# A minibinder for GTP 3',8-cyclase from Bacillota

Target sequence: MQDQYGRTIDYLRISVTDFCNLRCHYCMPAEGVLPVHHDDKLTLEELYHITHLFVENGITKVRITGGEPLIRKGIEYFIASLGLLHKIKDLTMTTNALLLTLEKAQRLKAGGLTRVNISLDSLDQDSYRRITRGGDFAAALDGLRNALQVGFKVKINVVLLKDINDREIVDFVELTKKYPIDVRFIEVMPIGPTAHFSKKHYMSAREVLEKVALTPLETQEKSSPARLYTAENAIGRVGLIRPLSCRFCHECNRLRLTSDGQLKPCLLSDLSIDLKTPLRNGEDLQPYLDRTLSLKPEKHHVEEGNSTSLPMHRIGG

Starting binder sequence: MDDDFTLESLKKQAREYVERIKDFKPEDRKRFLRFLESGLFSEEELRDGWRFFKRLYEEYERRR

Predicted structure:
């Protein structure tokens, strides 16, 4: 698909649930969030129908996320059914891995999932529990090991938090020397109800380059949100993601679908197109897709005072 | 699909059904059948997954 600025739109991120088994400081309040009403949440059948339409319209990359997608009953069948769509060239899941048992990983691999992005913001148990408000660090590490064991391509997503996990940057980079694991360092975004925490603990992803000797890759992926580097003798790569940079938006190839059927043209805006109501009314969704593409902004306007009011858990990772 | 099918009967029915669908590439059909036949699922889970797939494909056929 092409948007009004000539960008190729080929990447769909799907939130399959609002529920999460963590309460990360940068993602949601300690008390959690109000769930979407049961009737407002799309069924996996409805999500599949929308995804199939997007694939027919040129989506080739699909990422399953949510709050935590492994909470969604039937996720293995949903992924296996998507695996039959040969035009999907890249089918991935973003997960905190707490529920990624060896059996669950084997089921997902058998269904055609090949890549996982694991959210792991610390390699230290106390720091991990602090960031996640009591997350089970041993379960997260077991999930990471299980992902490697079944042969997933693994990327670790690290949200950079000044004075919390910034001392661990070298340790994360060292993982790329020992294992076939990529690491992504992500600047925290000051959006939603967690904006105060995110502003307090913000650090530029460029500070990674000050702490560790990294060599930029000669070839960068045009639409990738990450700038890619390698450490000396590394098997995996290091990526720096700066969501608020102008380059991030100008090369954007993504659409986002919420678990209640809101199609978002931009992560950082309140614009959304309701797909749930027309889907349930039996309407043709093509005009709604066309409208979403026409509304996709050239760049975000966070510096200009515009921002999304949606919490991070509803947008997905 | 009937809830009375044994697990092995369900797998046989699924194989026969999927092999008749020519819309999918052969390698993707083979992976999907290996997924169903993997032994990784309880009988209830496998029945639910098969009903899910049949609903999706029957809806697709109706829209063609």
């Amino acid at each position: 698909m092409q948007d009004q600025y000539g960008r190729t739109i080929d990447y769909l991120r799907i939130s399959v649930t609002d529920f999460c088994n963590l309460r990360c400081h940068y993602c949601m309040p300690a008390e959690g969030v109000l769930p979407v009403h049961h009737d407002d949440k799309l069924t996996l059948e409805e999500l599949y129908h929308i995804t199939h339409l997007f694939v027919e319209n040129g989506i080739t990359k699909v990422r399953i996320t949510g709050g935590e997608p492994l909470i969604r009953k039937g996720i293995e069948y949903f992924i296996a059914s998507l695996g039959l769509l040969h035009k999907i060239k890249d089918l991935t899941m973003t997960t905190n891995a707490l529920l990624l048992t060896l059996e669950k990983a084997q089921r997902l691999k058998a269904g055609g999932l090949t890549r996982v992005n694991i959210s792991l913001d610390s390699l230290d148990q106390d720091s991990y529990r602090r960031i996640t408000r009591g997350g089970d660090f041993a379960a997260a590490l077991d999930g990471l090991r299980n992902a490697l064991q079944v042969g997933f391509k693994v990327k670790i997503n690290v949200v950079l938090l000044k004075d919390i996990n910034d001392r661990e940057i070298v340790d994360f980079v060292e993982l790329t020397k020992k294992y076939p694991i990529d690491v992504r360092f992500i600047e925290v975004m000051p959006i939603g109800p967690t904006a105060h925490f995110s502003k307090k603990h913000y650090m530029s992803a460029r500070e990674v380059l000050e702490k560790v000797a990294l060599t930029p890759l000669e070839t960068q992926e045009k639409s990738s949100p990450a700038r890619l580097y390698t450490a000396e003798n590394a098997i995996g790569r290091v990526g720096l993601i700066r969501p608020l940079s102008c380059r991030f938006c100008h090369e954007c190839n993504r659409l986002r679908l919420t678990s209640d059927g809101q199609l978002k043209p931009c992560l950082l805006s309140d614009l959304s197109i309701d797909l749930k109501t027309p889907l349930r009314n039996g309407e043709d969704l093509q005009p709604y897709l066309d409208r979403t593409l026409s509304l996709k902004p050239e760049k975000h306007h966070v510096e200009e005072g515009n921002s999304t009011s949606l919490p991070m858990h509803r947008i997905g990772g | 699909m009937d809830d009375d099918f044994t697990l092995e009967s369900l797998k046989k029915q699924a194989r026969e059904y999927v092999e008749r669908i020519k819309d999918f590439k052969p390698e993707d059909r083979k992976r999907f059948l290996r997924f169903l036949e993997s032994g990784l699922f309880s009988e209830e889970e496998l029945r639910d997954g098969w009903r899910f797939f049949k609903r999706l494909y029957e809806e697709y056929e109706r829209r063609r």

The structures and binding effects described here are computed estimates, presumably reasonable but not measured.

## The binder's first loop and the helices beyond it

Does K25→G make a better, worse or equivalent binder? A better one, by prediction, and it becomes the baseline on which further mutations are made. Binder K25, in the first loop, rests against target H86, whereas glycine only grazes L84 and H86. Elsewhere, binder F53 gains target Y77, A80 and S81, while binder F35 and L46 lose their contacts with Y77. Glycine's flexible backbone may let the binder settle differently.

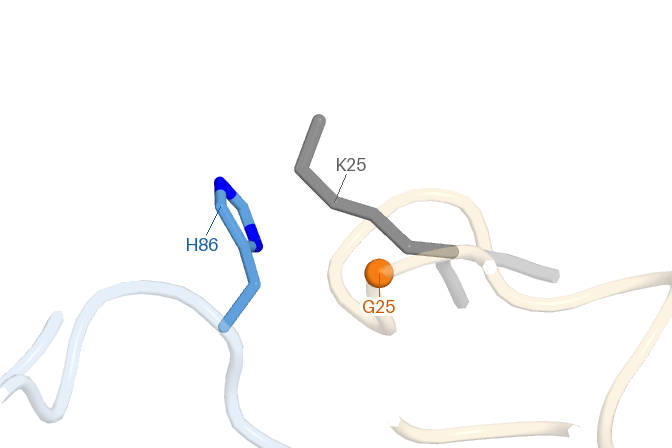
K25→G beside target H86, with the old side chain gray, the new one orange and target residues blue. Each close-up shows one of several predicted models, with close polar atoms joined by dashes; the text counts only contacts that most of the models share.

How does binding shift, if at all, with E45→F + F53→L + R55→K? Predicted binding shifts sharply downward, so the baseline stays. All three positions lie in the binder's third helix. Binder E45 forms a salt bridge with target R107, binder R55 forms one with target E45, and binder F53 covers target Y77, A80 and S81. The variant cannot be placed reliably on the target. Lost charge pairing or aromatic packing could be responsible, but no mutation is isolated.

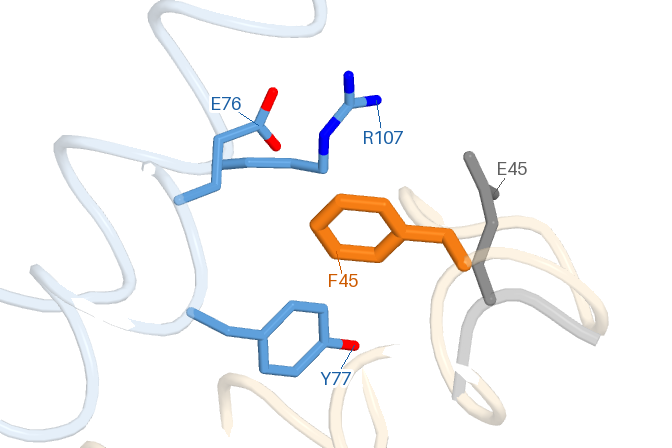
E45→F with target E76, Y77 and R107.

Is binding increased, decreased or unchanged by R29→F? It is predicted to be greatly decreased, and the mutation is dropped. Binder R29, in the second helix, only brushes target L84, and the variant has no dependable bound position. Such a slight original contact does not explain so large a loss.

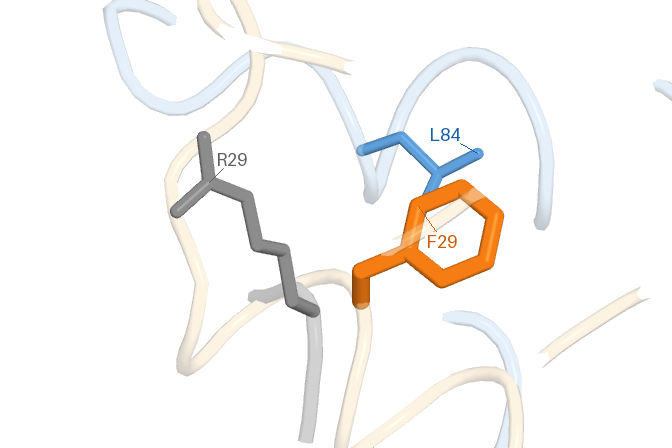
R29→F near target L84.

Is the binder better, worse or equivalent with G25→A? It is predicted to be worse, so glycine stays. Alanine restores the loop's packing against target H86, while binder F53 moves from target Y77, A80 and S81 back to L84. Both alanine and lysine contact H86 yet trail glycine, suggesting that this loop benefits more from backbone freedom or close approach than from a side chain.

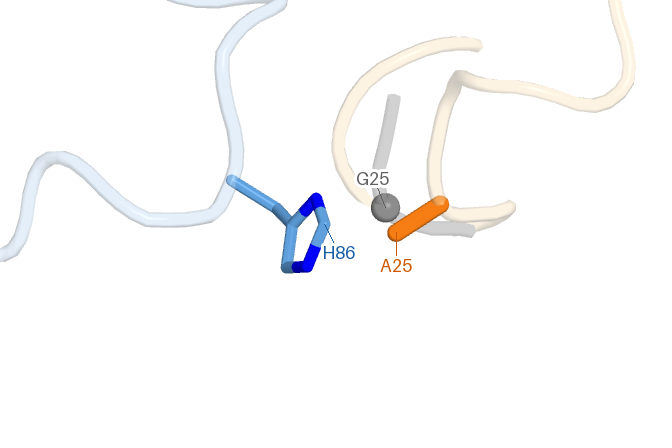
G25→A beside target H86.

Which way, if any, does binding shift with G25→K + L33→A + E44→D? Modelled binding shifts far downward, and the baseline holds. Lysine again leans on target H86, reversing the first round. Binder positions 33 and 44, in the second and third helices, make no consistent target contact before or after. Their mutations might disturb the binder's own fold, but this round cannot apportion the loss.

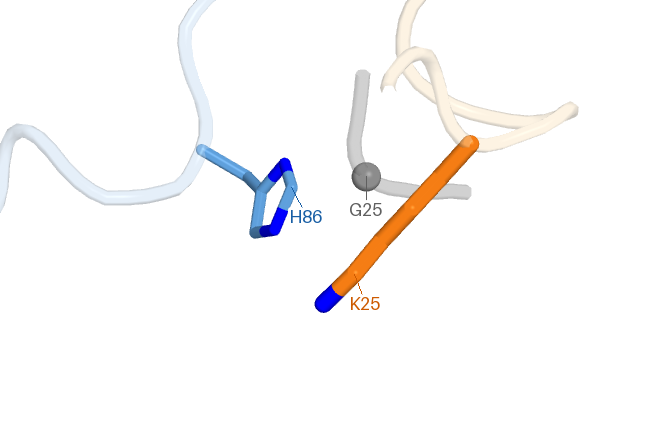
G25→K beside target H86.

## The binder's second loop and its neighbors

Does L40→H + F41→W + L56→V leave binding increased, decreased or unchanged? Decreased, according to the prediction, so none is kept. In the binder's second loop, L40 lies against target Q106 and R107. Histidine keeps the backbone hydrogen bond to R107 and adds one to target E103, but gives up that packing. Binder W41 reaches target E76 as well as phenylalanine's partners, Y77 and R107. In the third helix, V56 retains leucine's contacts with target E45 and Y48. Losing nonpolar packing at position 40 is one possible cause.

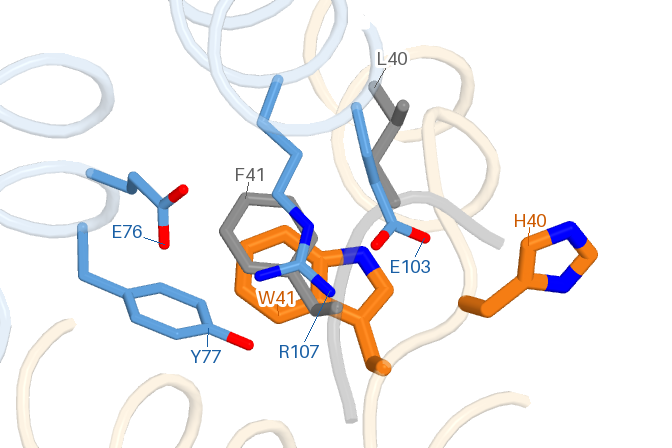
L40→H + F41→W with target E76, Y77, E103 and R107, the old binder overlaid on the new pose.

Would F35→L + F41→E + Y60→R give a better, worse or equivalent binder? A far worse one is predicted, and the baseline remains. Binder F35 sits against target A80, A110 and G111, binder F41 against target Y77 and R107, and binder Y60 against target H52. No trustworthy bound arrangement emerges for the variant. Replacing three aromatic rings, two with charged groups, plausibly removes too much nonpolar surface, though their separate effects are unknown.

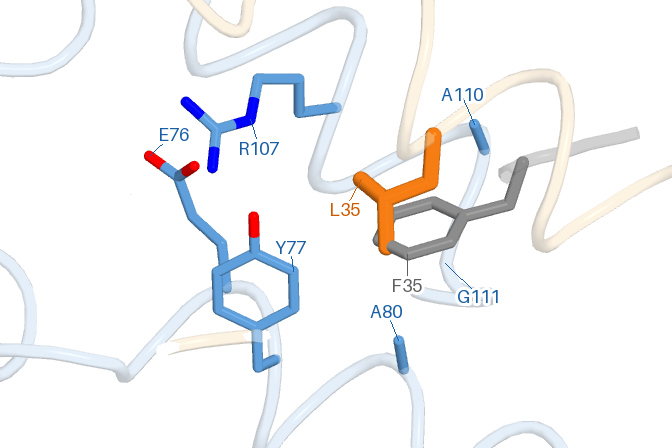
F35→L with target E76, Y77, A80, R107, A110 and G111.

## Along the binder's third helix

Does binding shift with R63→G, and in which direction? It is expected to shift steeply downward, so arginine stays. Binder R63 both packs against and hydrogen-bonds to target H49, while glycine makes no lasting contact. The loss probably reflects that missing attachment, and glycine may also loosen the end of the helix.

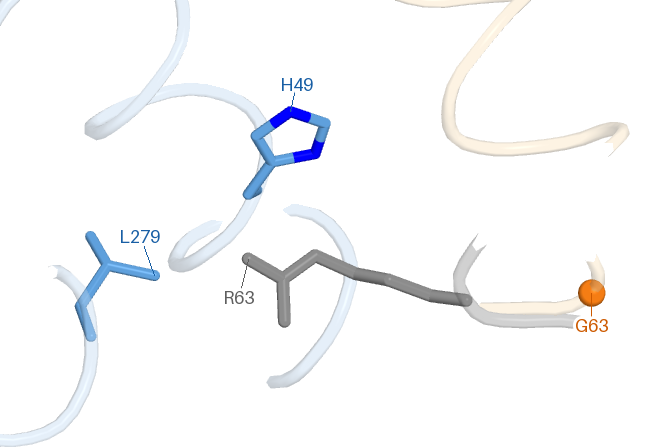
R63→G with target H49 and L279.

Would you class binding after F53→M as increased, decreased or unchanged? Computed binding is decreased, and phenylalanine is retained. The ring of binder F53 spans target Y77, A80 and S81, whereas methionine only skims S81 and L84. A broad, rigid ring seems to cover this part of the target helix better than a flexible chain.

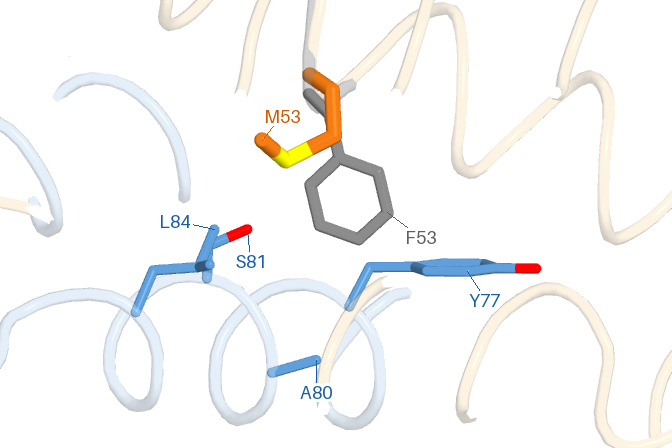
F53→M with target Y77, A80, S81 and L84.

## Around target L84 and R107

Does F24→Y + R29→E + F41→D yield a better, worse or equivalent binder? The prediction is far worse, so all three are discarded. Binder F24 rests on target L84, but tyrosine merely brushes target H86, and binder E29 loses arginine's faint touch on L84. Binder D41 gives up packing with target Y77 and R107 and sits near target E103, another negative charge. Neighboring binder L40 also loses its backbone hydrogen bond to R107. Repulsion and lost packing may both contribute.

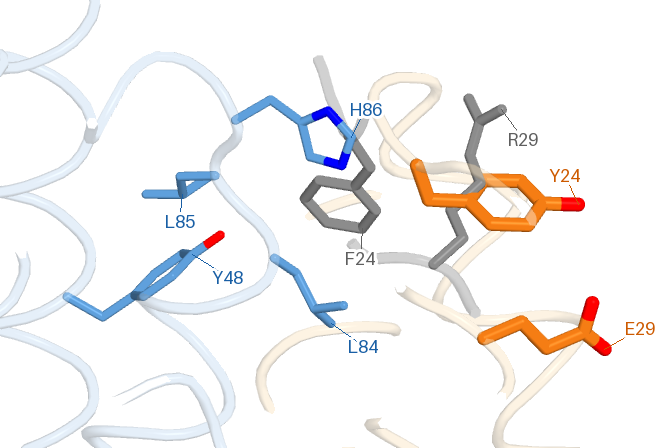
F24→Y + R29→E with target Y48, L84, L85 and H86.

Can you tell how binding shifts, if at all, with F35→M? Predicted binding shifts upward, and M35 joins G25 in the baseline. This second-helix position keeps its contacts with target A80 and A110 but releases G111, which binder R31 now meets. Binder V18 gains target L84, and binder F53 moves onto L84 from target Y77, A80 and S81. Flexible methionine may fit the small alanines more comfortably. F53 makes the same move with G25→A, so its placement alone cannot explain either outcome.

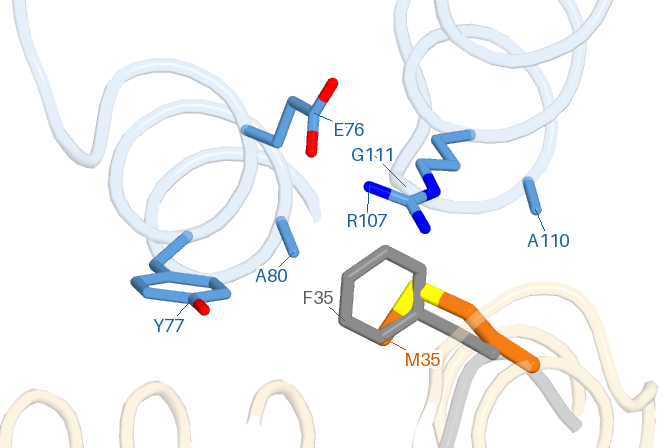
F35→M with target E76, Y77, A80, R107, A110 and G111.

## Around target S81 and toward the binder's C-terminus

Is binding increased, decreased or unchanged with D28→Q + F52→Y + L56→V? It is predicted to be increased, and all three enter the baseline. In the second helix, binder Q28 keeps aspartate's contact with target L84 and adds G83 and H86. In the third, binder Y52 preserves the ring's contacts with target L44, E45, Y77 and F78, adding packing and a hydrogen bond with S81. Binder V56 still meets target E45 and Y48, and binder F53 regains target A80 and S81. Glutamine's reach and tyrosine's hydroxyl are both plausible contributors, but neither is tested alone.

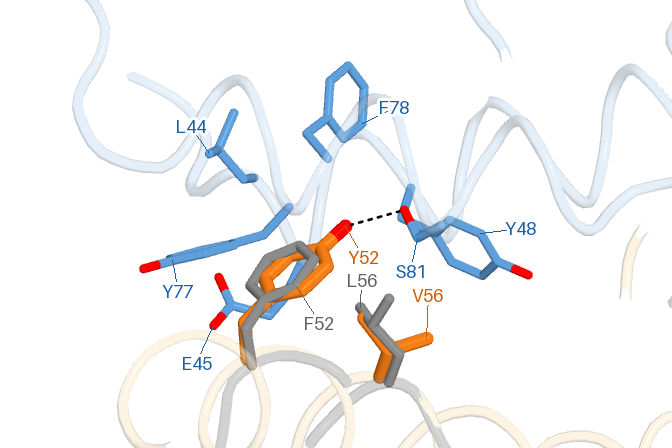
F52→Y + L56→V with target L44, E45, Y48, Y77, F78 and S81.

Is the Y52→M variant a better, worse or equivalent binder? It is modelled as far worse, so tyrosine stays. Methionine still reaches target L44, Y77 and F78 but loses target E45 and S81, including the hydrogen bond. The backbone hydrogen bond between binder G25 and target L84 also disappears. The site appears to favor an aromatic ring, although this round removes ring and hydroxyl together.

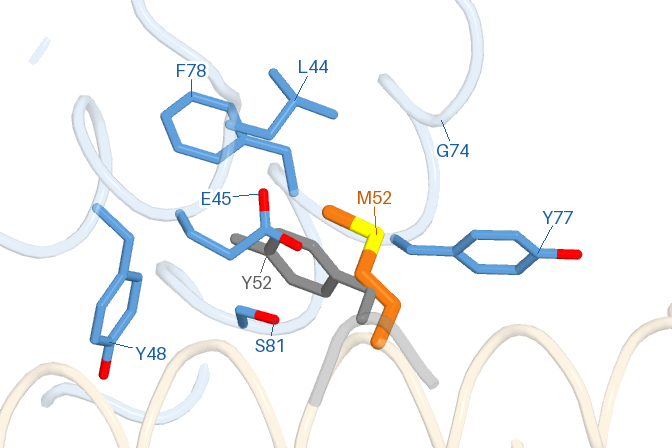
Y52→M with target L44, E45, Y48, G74, Y77, F78 and S81.

What shift in binding, if any, follows E61→L? Essentially none is predicted, and the baseline keeps glutamate. Neither side chain at this third-helix position engages the target consistently. Binder R64 gains a salt bridge with target E56, without evident benefit.

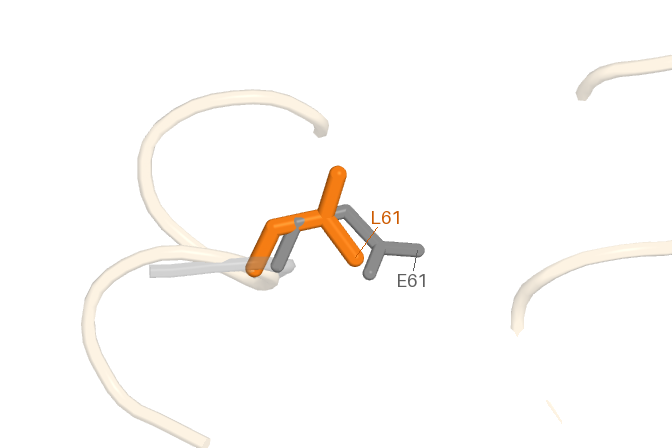
E61→L, with no target residue near enough to be drawn.

## The whole interface

The best design carries K25→G + D28→Q + F35→M + F52→Y + L56→V. It is predicted to bind far better than the starting design, and its interface is modelled with confidence.

Its sequence: MDDDFTLESLKKQAREYVERIKDFGPEQRKRFLRMLESGLFSEEELRDGWRYFKRVYEEYERRR

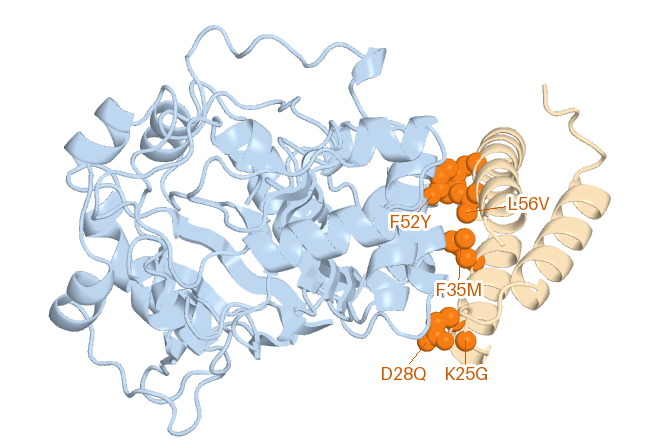
The whole final complex, with the target pale blue, the binder pale orange and side chains that differ from the start as orange spheres.

The predictions favor an aromatic center on the binder's third helix: tyrosine at 52, lying across target L44, E45, Y77 and F78 and hydrogen-bonding to S81, and phenylalanine at 53 against target A80 and S81. Methionine does worse at both, yet beats phenylalanine at binder position 35, over target A80 and A110. Glycine is preferred at binder position 25, whose backbone bonds to target L84, and arginine at 63 to reach target H49.

Other preferences are less certain because they come from combined mutations. The favored design keeps nonpolar binder F24 on target L84, nonpolar L40 and F41 around target R107, and aromatic Y60 on target H52, with binder Q28 reaching target G83, L84 and H86. Salt bridges join binder E45 to target R107 and binder R55 to target E45.

On the binder, the predictions argue against alanine or lysine at 25, phenylalanine at 29, methionine at 52 or 53, glycine at 63 and, more tentatively, an acidic side chain at 41 near target E103.